# Nanobody variants against a ferric uptake regulation protein homolog

The target is a ferric uptake regulation protein homolog from Euryarchaeota.

Target sequence: MWKERAMEEMKKAGLRLTPQRLKLIEVIEKIGGRHPTLKEVYEEVVKEFPTMSFSTLYSNLLIFRGLGLLDFFTLEGETRVEVNCEPHFNVIEREEIRDFVDEELIGEIERRLGRNVKVVNVFMEDRD

Starting nanobody, numbered sequentially along the chain: EVQLVESGGGVVQPGGSLRLSCAASGYPISRRNMYWYRQAAGIERELIASINPRGNTAYVDSVKGRFTISRDNSENTMYLQMNSLRAEDTGLYYCAKIGSYQWVSGNPSANLLYWGQGTLVTVSS

Modelled complex:
């Protein structure tokens, strides 16, 4: 799971697992698959650590990105967390983002574009 | 066209070691999540180890410290080094990937994984 990977990467890098970092790891394990904004991650962490600054949160997220544990992407002007590193689709409907994996379709896109594809954002039309 | 072929299983005494291989064809493992599962008789397959495209690994507690997952991207092959084997490690070992297409909402469902044929590991005295 993502938490186990995060703990192992922290150990390999010689980084301390402070209580604040542990809480951040737990929050990302819980909500990271839903592509939260940085603000949404912050709001979850400050429930237990109300004195944590946003800059401290952001610094720790940059450490995690440097360890390869997550990425950032921008959607409608907001920065969001992505924990899935394999090629996939983000299927976007209203404010919900769901991961869809289709290796044949990704492969066809890569064939036509001539380059490896990391992620494809798909904006769904409203049903009604 | 996708094939996953496990090998390296066998009979070993408790405390011994084995290295399992998962040779992939038609599927570039360097850019995908890959998994090792095992299945003991009468039990559902269980996830035991994983590796992601960035080389980050995770293990279940029962194998942590004893098993090591790795891969060789140039040979498109994943490995499981199993040390300090115990009788409870006996079972059929599978490598796995996410199947043709699916919605992803947490842990991969076993019904939606693509599996190799498996390689049998028997730990007995």

None of these binders has been made or assayed, so all structures and binding effects are predictions.

Mutant 1. Our model estimates that W103N leaves binding about the same. In the binder's CDR3, W103 lies against target V91, R98, D99 and F100. Asparagine gives up that packing and forms a backbone hydrogen bond with target D99. Binder Y101 and Q102 also lose contacts, while binder R32 gains a salt bridge to target E86 and binder S100 a hydrogen bond to target V101. The gains may offset the losses, and the starting design remains the incumbent.

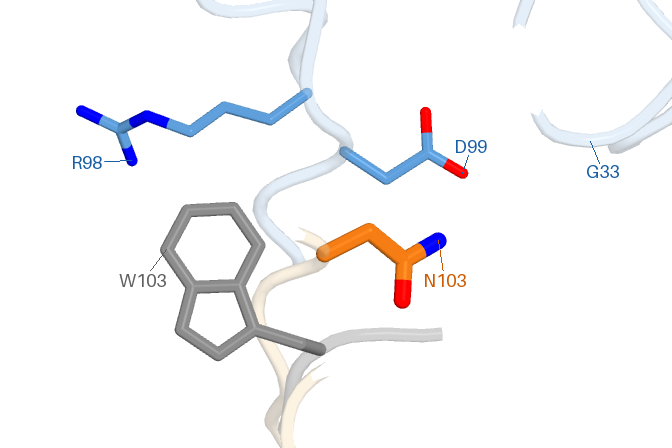
W103N, with the old binder laid onto the new pose, shows the old side chain in gray, the new one in orange and target G33, R98 and D99 in blue. The close-ups each come from a single predicted structure, whose polar contacts are dashed; some don't hold up in repeat predictions, and the text doesn't count them.

Mutant 2. The complex bearing Q102V is predicted to be tighter than the incumbent's. Either residue at this CDR3 position pairs its backbone with target V101. Binder Y101 now joins that pairing, and binder R32 and R54 gain contacts with target E86 and C85 respectively, though binder V104 stops touching target V101. Valine favors an extended backbone, which may steady the loop along the target's strand. Q102V is carried forward.

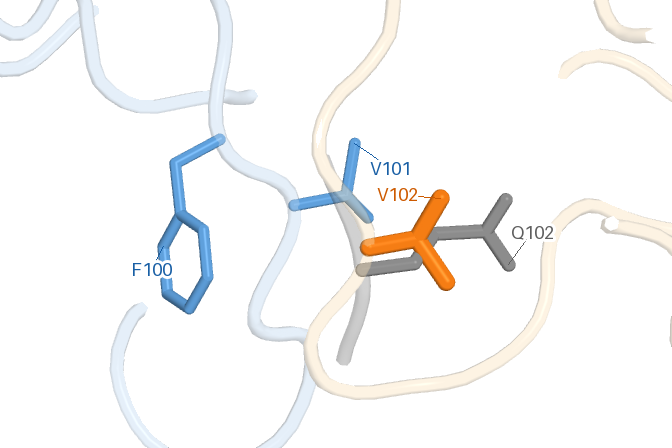
Q102V is shown beside target F100 and V101.

Mutant 3. Given Y101K, the model expects improved binding. Lysine rests against target F100 and D102 as the CDR3 tyrosine does, although its backbone hydrogen bond to target V101 is absent in this structure. A positive charge may suit the acidic surroundings of target D102, but no salt bridge appears, and the contacts alone do not explain the gain. Y101K joins Q102V in the incumbent.

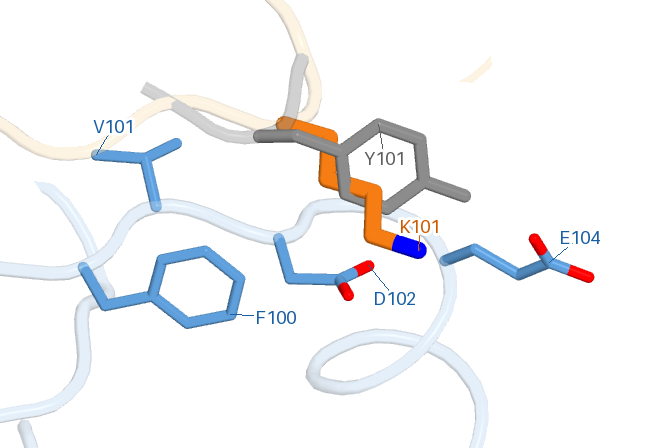
Y101K is shown with target F100, V101, D102 and E104.

Mutant 4. The binder with W103F is predicted to be a hit comparable to the incumbent. Phenylalanine covers the same target residues as tryptophan, V91, R98 and F100, so a single ring appears sufficient for this patch of strand surface. Elsewhere, binder R32 loses its packing against target E103. The incumbent keeps W103.

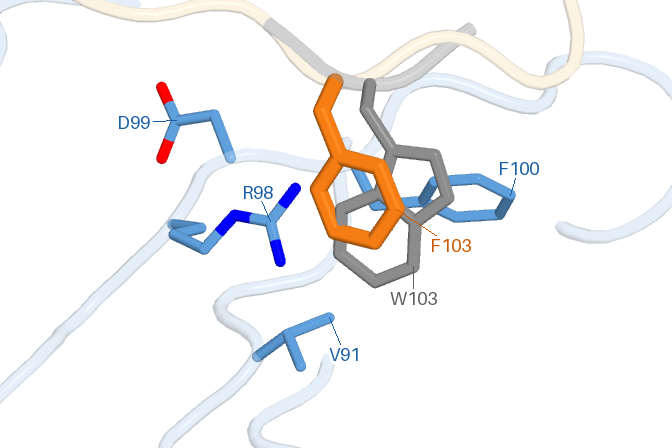
W103F is shown with target V91, R98, D99 and F100.

Mutant 5. The P53G/Y59V variant is expected to bind more avidly than the incumbent. Both mutations lie in CDR2. Proline sits against target C85 and E86, whereas glycine only grazes C85, and binder position 59 stays at the fringe of target M1 and E4. Binder R31 gains a hydrogen bond to target N116, and binder N56 reaches target L69. Binder R32 replaces R31 against target P87 but loses its salt bridge to target E86. A more flexible loop may let these residues settle differently, though neither mutation is tested alone. Both are carried forward.

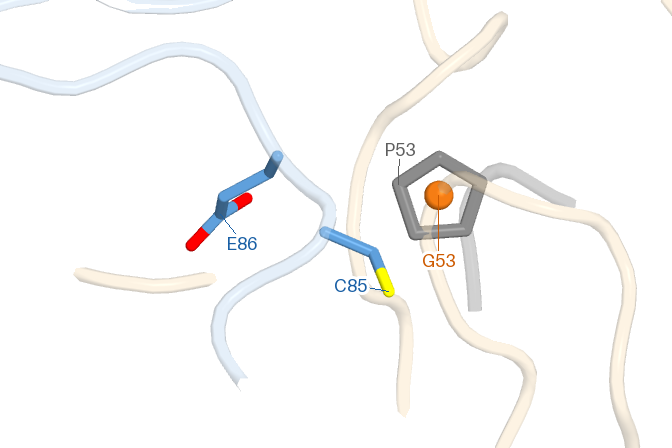
P53G is shown next to target C85 and E86.

Mutant 6. By our model's estimate, R32K makes little difference to binding. The CDR1 arginine leans on target P87 and forms a salt bridge with target E103. Lysine keeps the first contact and loses the second, which suggests that this bridge is dispensable, at least while the positive charge remains. The incumbent is unchanged.

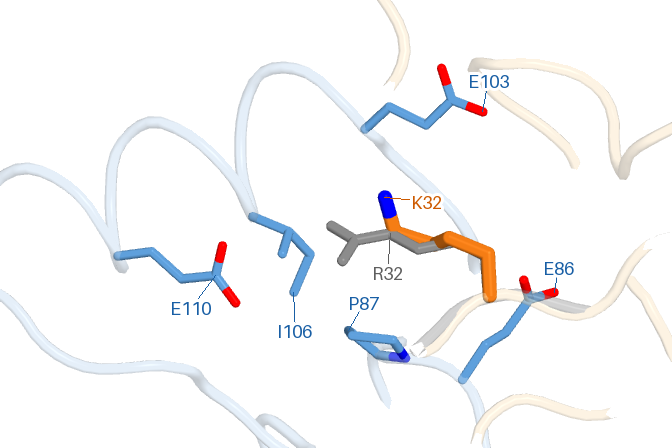
R32K is shown among target E86, P87, E103, I106 and E110.

Mutant 7. With Y27F/W103I, the modelled complex is far looser than the incumbent's. In CDR1, phenylalanine meets target E103 just as tyrosine does. In CDR3, isoleucine retains target R98 and F100 but misses V91, and binder V104 loses its packing against target D99. A branched side chain may fit here poorly, but W103N also loses target V91 without a penalty, so that contact cannot by itself explain the drop. The two effects are not separated, and neither mutation is kept.

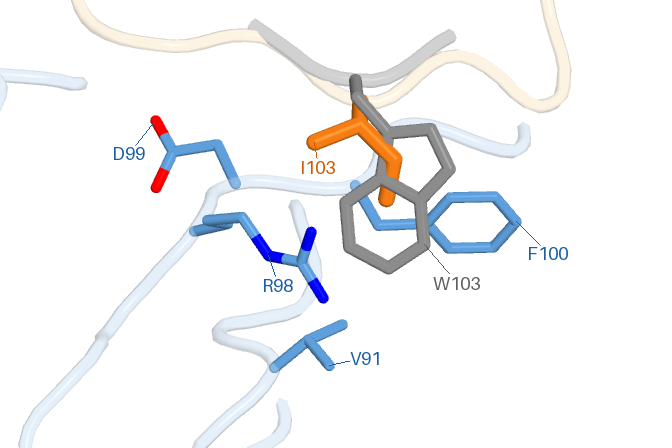
W103I is shown with target V91, R98, D99 and F100.

Mutant 8. Given K101G, the model expects essentially unaltered binding. Glycine removes the side chain that lies along target F100 and D102 but preserves the backbone hydrogen bond to target V101, which the current incumbent also makes. Binder S100 adds a hydrogen bond to target D102, perhaps compensating for the lost packing. The incumbent retains K101.

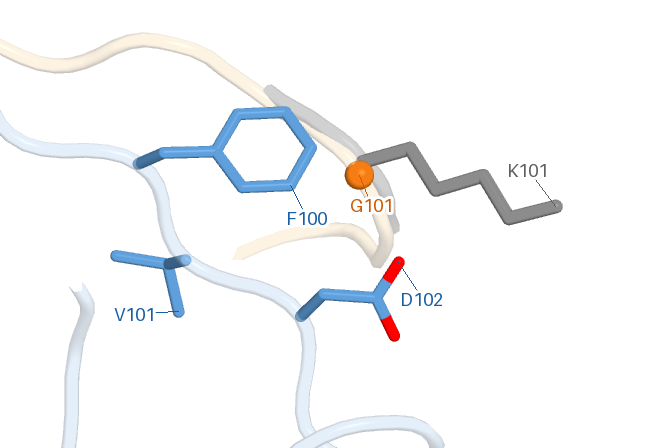
K101G is shown beside target F100, V101 and D102.

Mutant 9. The binder with G99Y/K101W is predicted to be a much weaker hit than the incumbent. In CDR3, G99 only brushes target V101, and tyrosine there finds no lasting partner. Tryptophan still covers target F100 and D102 but lacks the backbone hydrogen bond to V101, while binder V104 shifts its packing from target D99 to V101. Two bulky residues may distort the loop, though the incumbent before Y101K accommodates an aromatic at binder position 101. Neither mutation can be singled out, and both are dropped.

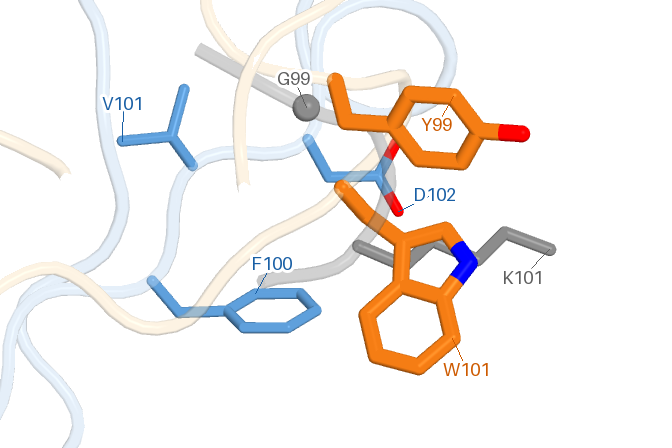
G99Y/K101W is shown with target F100, V101 and D102.

Mutant 10. The R31Y variant is expected to bind less avidly than the incumbent. From CDR1, arginine makes a salt bridge to target E110, lies against and hydrogen-bonds to target N116, and bonds to the backbone of target V117. Tyrosine preserves only the packing on N116. The loss probably reflects its lack of arginine's charge and multiple hydrogen-bond donors. R31 stays in the binder.

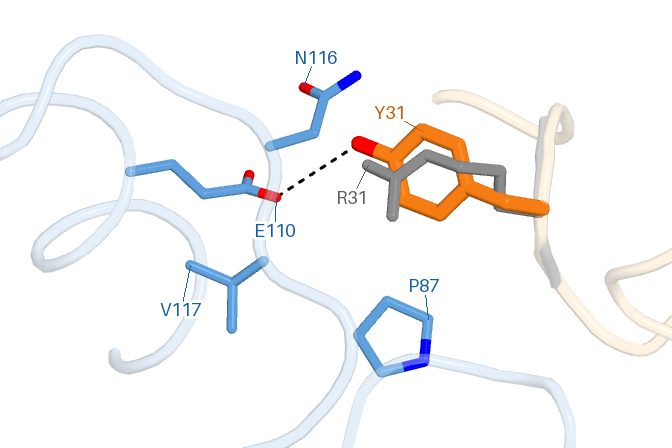
R31Y is shown with target P87, E110, N116 and V117.

Mutant 11. Our model estimates that N52W diminishes binding. The CDR2 asparagine fits against target R5 and C85, while tryptophan contacts target M1 and R5. Its neighbors lose contacts too: binder S50 no longer bonds to target R5, and binder N56 parts from target L67 and L69. The large ring seems to disturb how the loop sits, and the mutation is not kept.

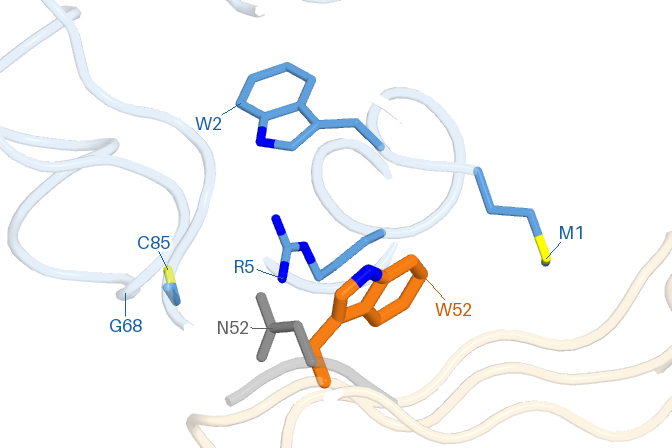
N52W is shown among target M1, W2, R5, G68 and C85.

Mutant 12. The complex bearing N56R is predicted to be about as tight as the incumbent's. In CDR2, N56 touches target R5, E9 and L69 and hydrogen-bonds to target E9 and the L67 backbone. Arginine keeps the L67 bond and lies along target E9 and G68, without the E9 bond. A new hydrogen bond from binder N52 to the target G68 backbone, plus extra packing on target M1, may make up the difference. The incumbent stands.

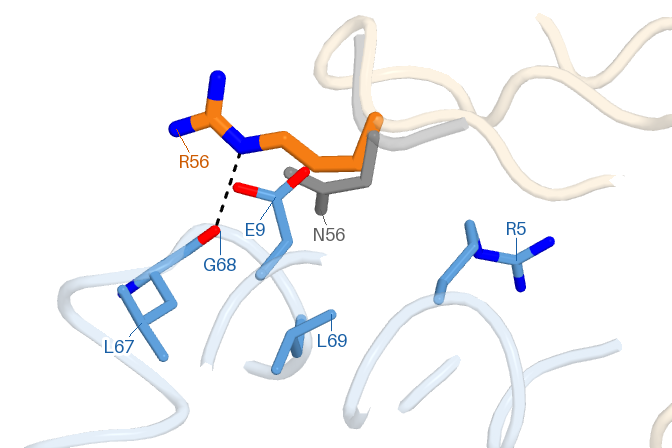
N56R is shown with target R5, E9, L67, G68 and L69.

Mutant 13. Given R54I/S105N, the model expects binding to stay about the same. In CDR2, R54 contacts target G68 and C85 but sits near the like charge of target K118. Isoleucine removes that pairing and keeps only the G68 contact, so relief from repulsion may balance lost packing. In CDR3, position 105 merely skims target G33 and R34 with either residue. Neither mutation is adopted.

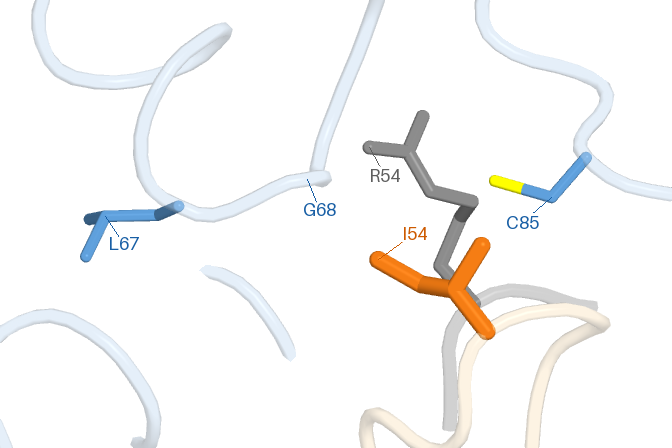
R54I is shown near target L67, G68 and C85.

Mutant 14. The binder with S50A/N56D is computed to be a far weaker hit than the incumbent. Both mutations remove CDR2 hydrogen bonds. Alanine still touches target M1 but has no hydroxyl to offer target R5. Aspartate loses the bonds to target E9 and L67, keeps packing only with R5, and puts a negative charge beside E9. Lost bonds and repulsion plausibly combine, although this pair alone cannot apportion the cost. The incumbent is retained.

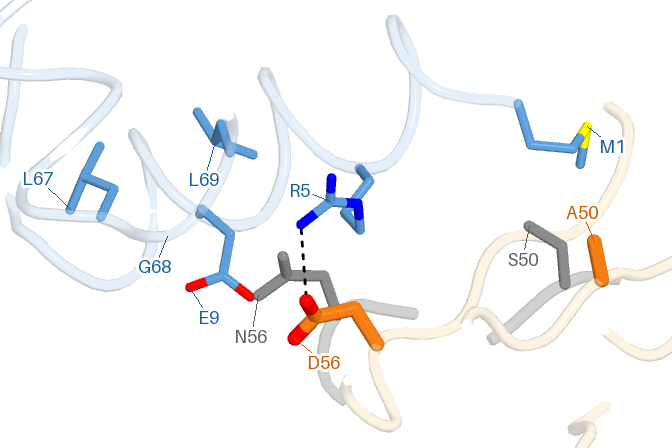
S50A/N56D is shown with target M1, R5, E9, L67, G68 and L69.

Mutant 15. The R32H/N52Y variant is predicted to bind less avidly than the incumbent. In CDR1, histidine stays against target P87 and trades the salt bridge with target E103 for a hydrogen bond to E86. In CDR2, tyrosine keeps target R5 but loses C85, and the bonds from binder S50 to target R5 and from binder N56 to target L67 disappear. The resemblance to N52W suggests that a ring at binder position 52 is disruptive, though R32H may contribute. Both mutations are discarded.

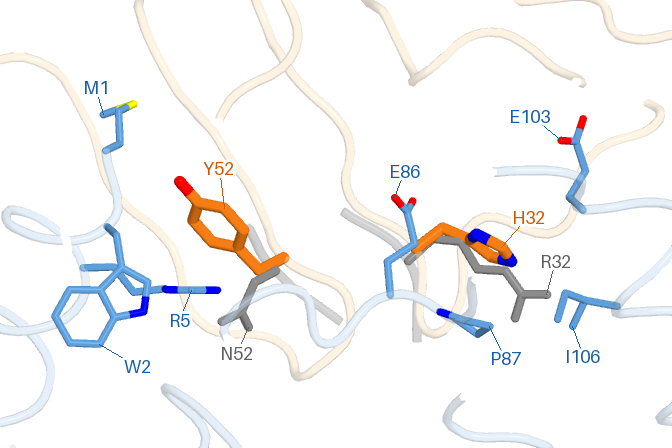
R32H/N52Y is shown with target M1, W2, R5, E86, P87, E103 and I106.

Mutant 16. Our model estimates that R31E weakens binding. Glutamate loses the CDR1 arginine's salt bridge to target E110 and its hydrogen bonds to target N116 and V117, leaving only glancing contacts. An acid cannot replace a positively charged donor here. Together with R31Y, this suggests that the site rewards arginine's polar interactions, and the incumbent keeps it.

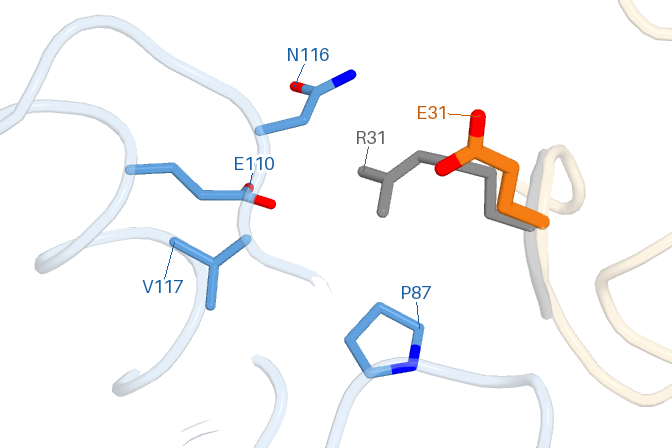
R31E is shown with target P87, E110, N116 and V117.

Mutant 17. With N56D alone, the modelled complex is looser than the incumbent's. Aspartate is close to asparagine in size but lacks its amide donor, and this CDR2 position loses its packing and its bonds to target E9 and L67. Since N56R gives up the E9 bond at no evident cost, repulsion from E9 and the missing L67 bond are likelier causes. The drop is smaller than with S50A/N56D, implying that binder S50 also contributes. N56D is not kept.

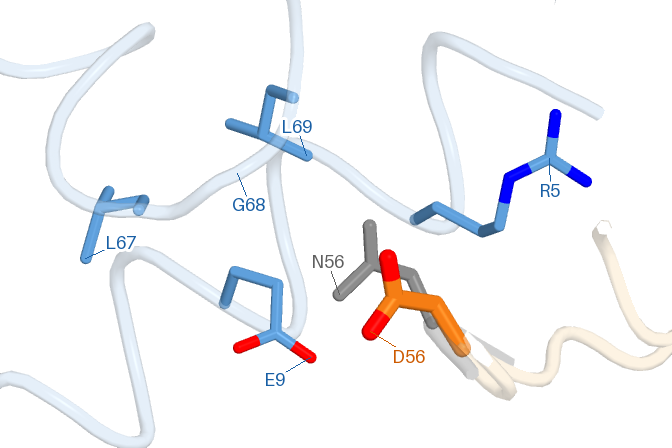
N56D is shown with target R5, E9, L67, G68 and L69.

Mutant 18. Given Y27I/G106S, the model expects much the same binding. Isoleucine takes over the CDR1 tyrosine's contact with target E103. In CDR3, G106 scarcely reaches target G33, and serine has no consistent contact. Binder position 27 apparently needs neither a ring nor a hydroxyl, which hints, without proving it, that W103I is the costly half of Y27F/W103I. The incumbent does not change.

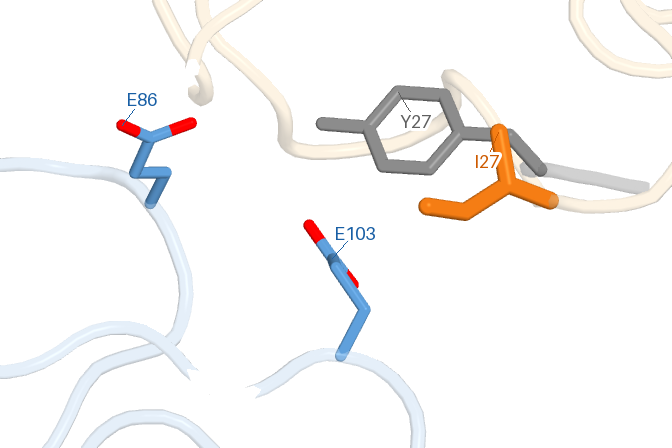
Y27I is shown beside target E86 and E103.

The best design overall is mutant 5, which carries P53G/Y59V/Y101K/Q102V. It is predicted to bind far better than the starting nanobody, and its interface is modelled with confidence.

Final sequence: EVQLVESGGGVVQPGGSLRLSCAASGYPISRRNMYWYRQAAGIERELIASINGRGNTAVVDSVKGRFTISRDNSENTMYLQMNSLRAEDTGLYYCAKIGSKVWVSGNPSANLLYWGQGTLVTVSS

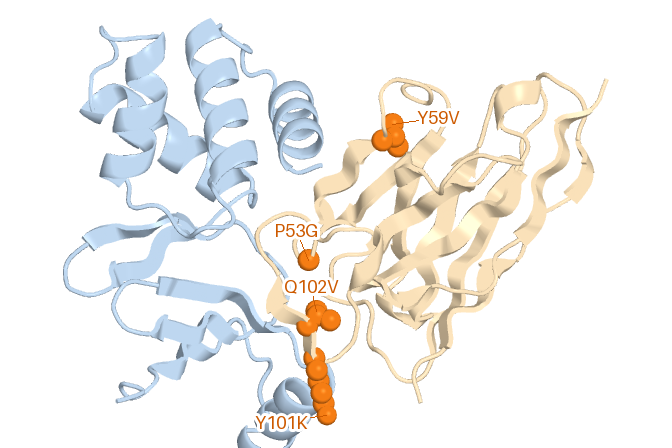
The whole final complex is shown with the target in pale blue, the binder in pale orange and the side chains that differ from the start as orange spheres.

Against this target, the predictions favor a binder that engages through all three loops. In CDR1 they favor arginine at position 31, which links target E110, N116 and V117, over tyrosine or glutamate. Binder positions 27 and 32 appear more forgiving.

In CDR2, they favor small polar residues at positions 50 and 52 beside target R5, and a hydrogen-bond donor, asparagine or arginine, at position 56 near target E9 and the L67 backbone. Glycine at 53 and valine at 59 are favored as a pair. Aromatic rings at 52 and a negative charge at 56 are best avoided.

In CDR3, the predictions favor backbone pairing with the target strand at D99 and V101, with valine at binder position 102. At binder position 101, lysine is preferred to tyrosine, and glycine does about as well as lysine. Binder position 103 accepts tryptophan or phenylalanine over target V91, R98 and F100, and tolerates asparagine in the starting design. The combinations to avoid here are G99Y/K101W and Y27F/W103I, both of which sharply reduce predicted binding.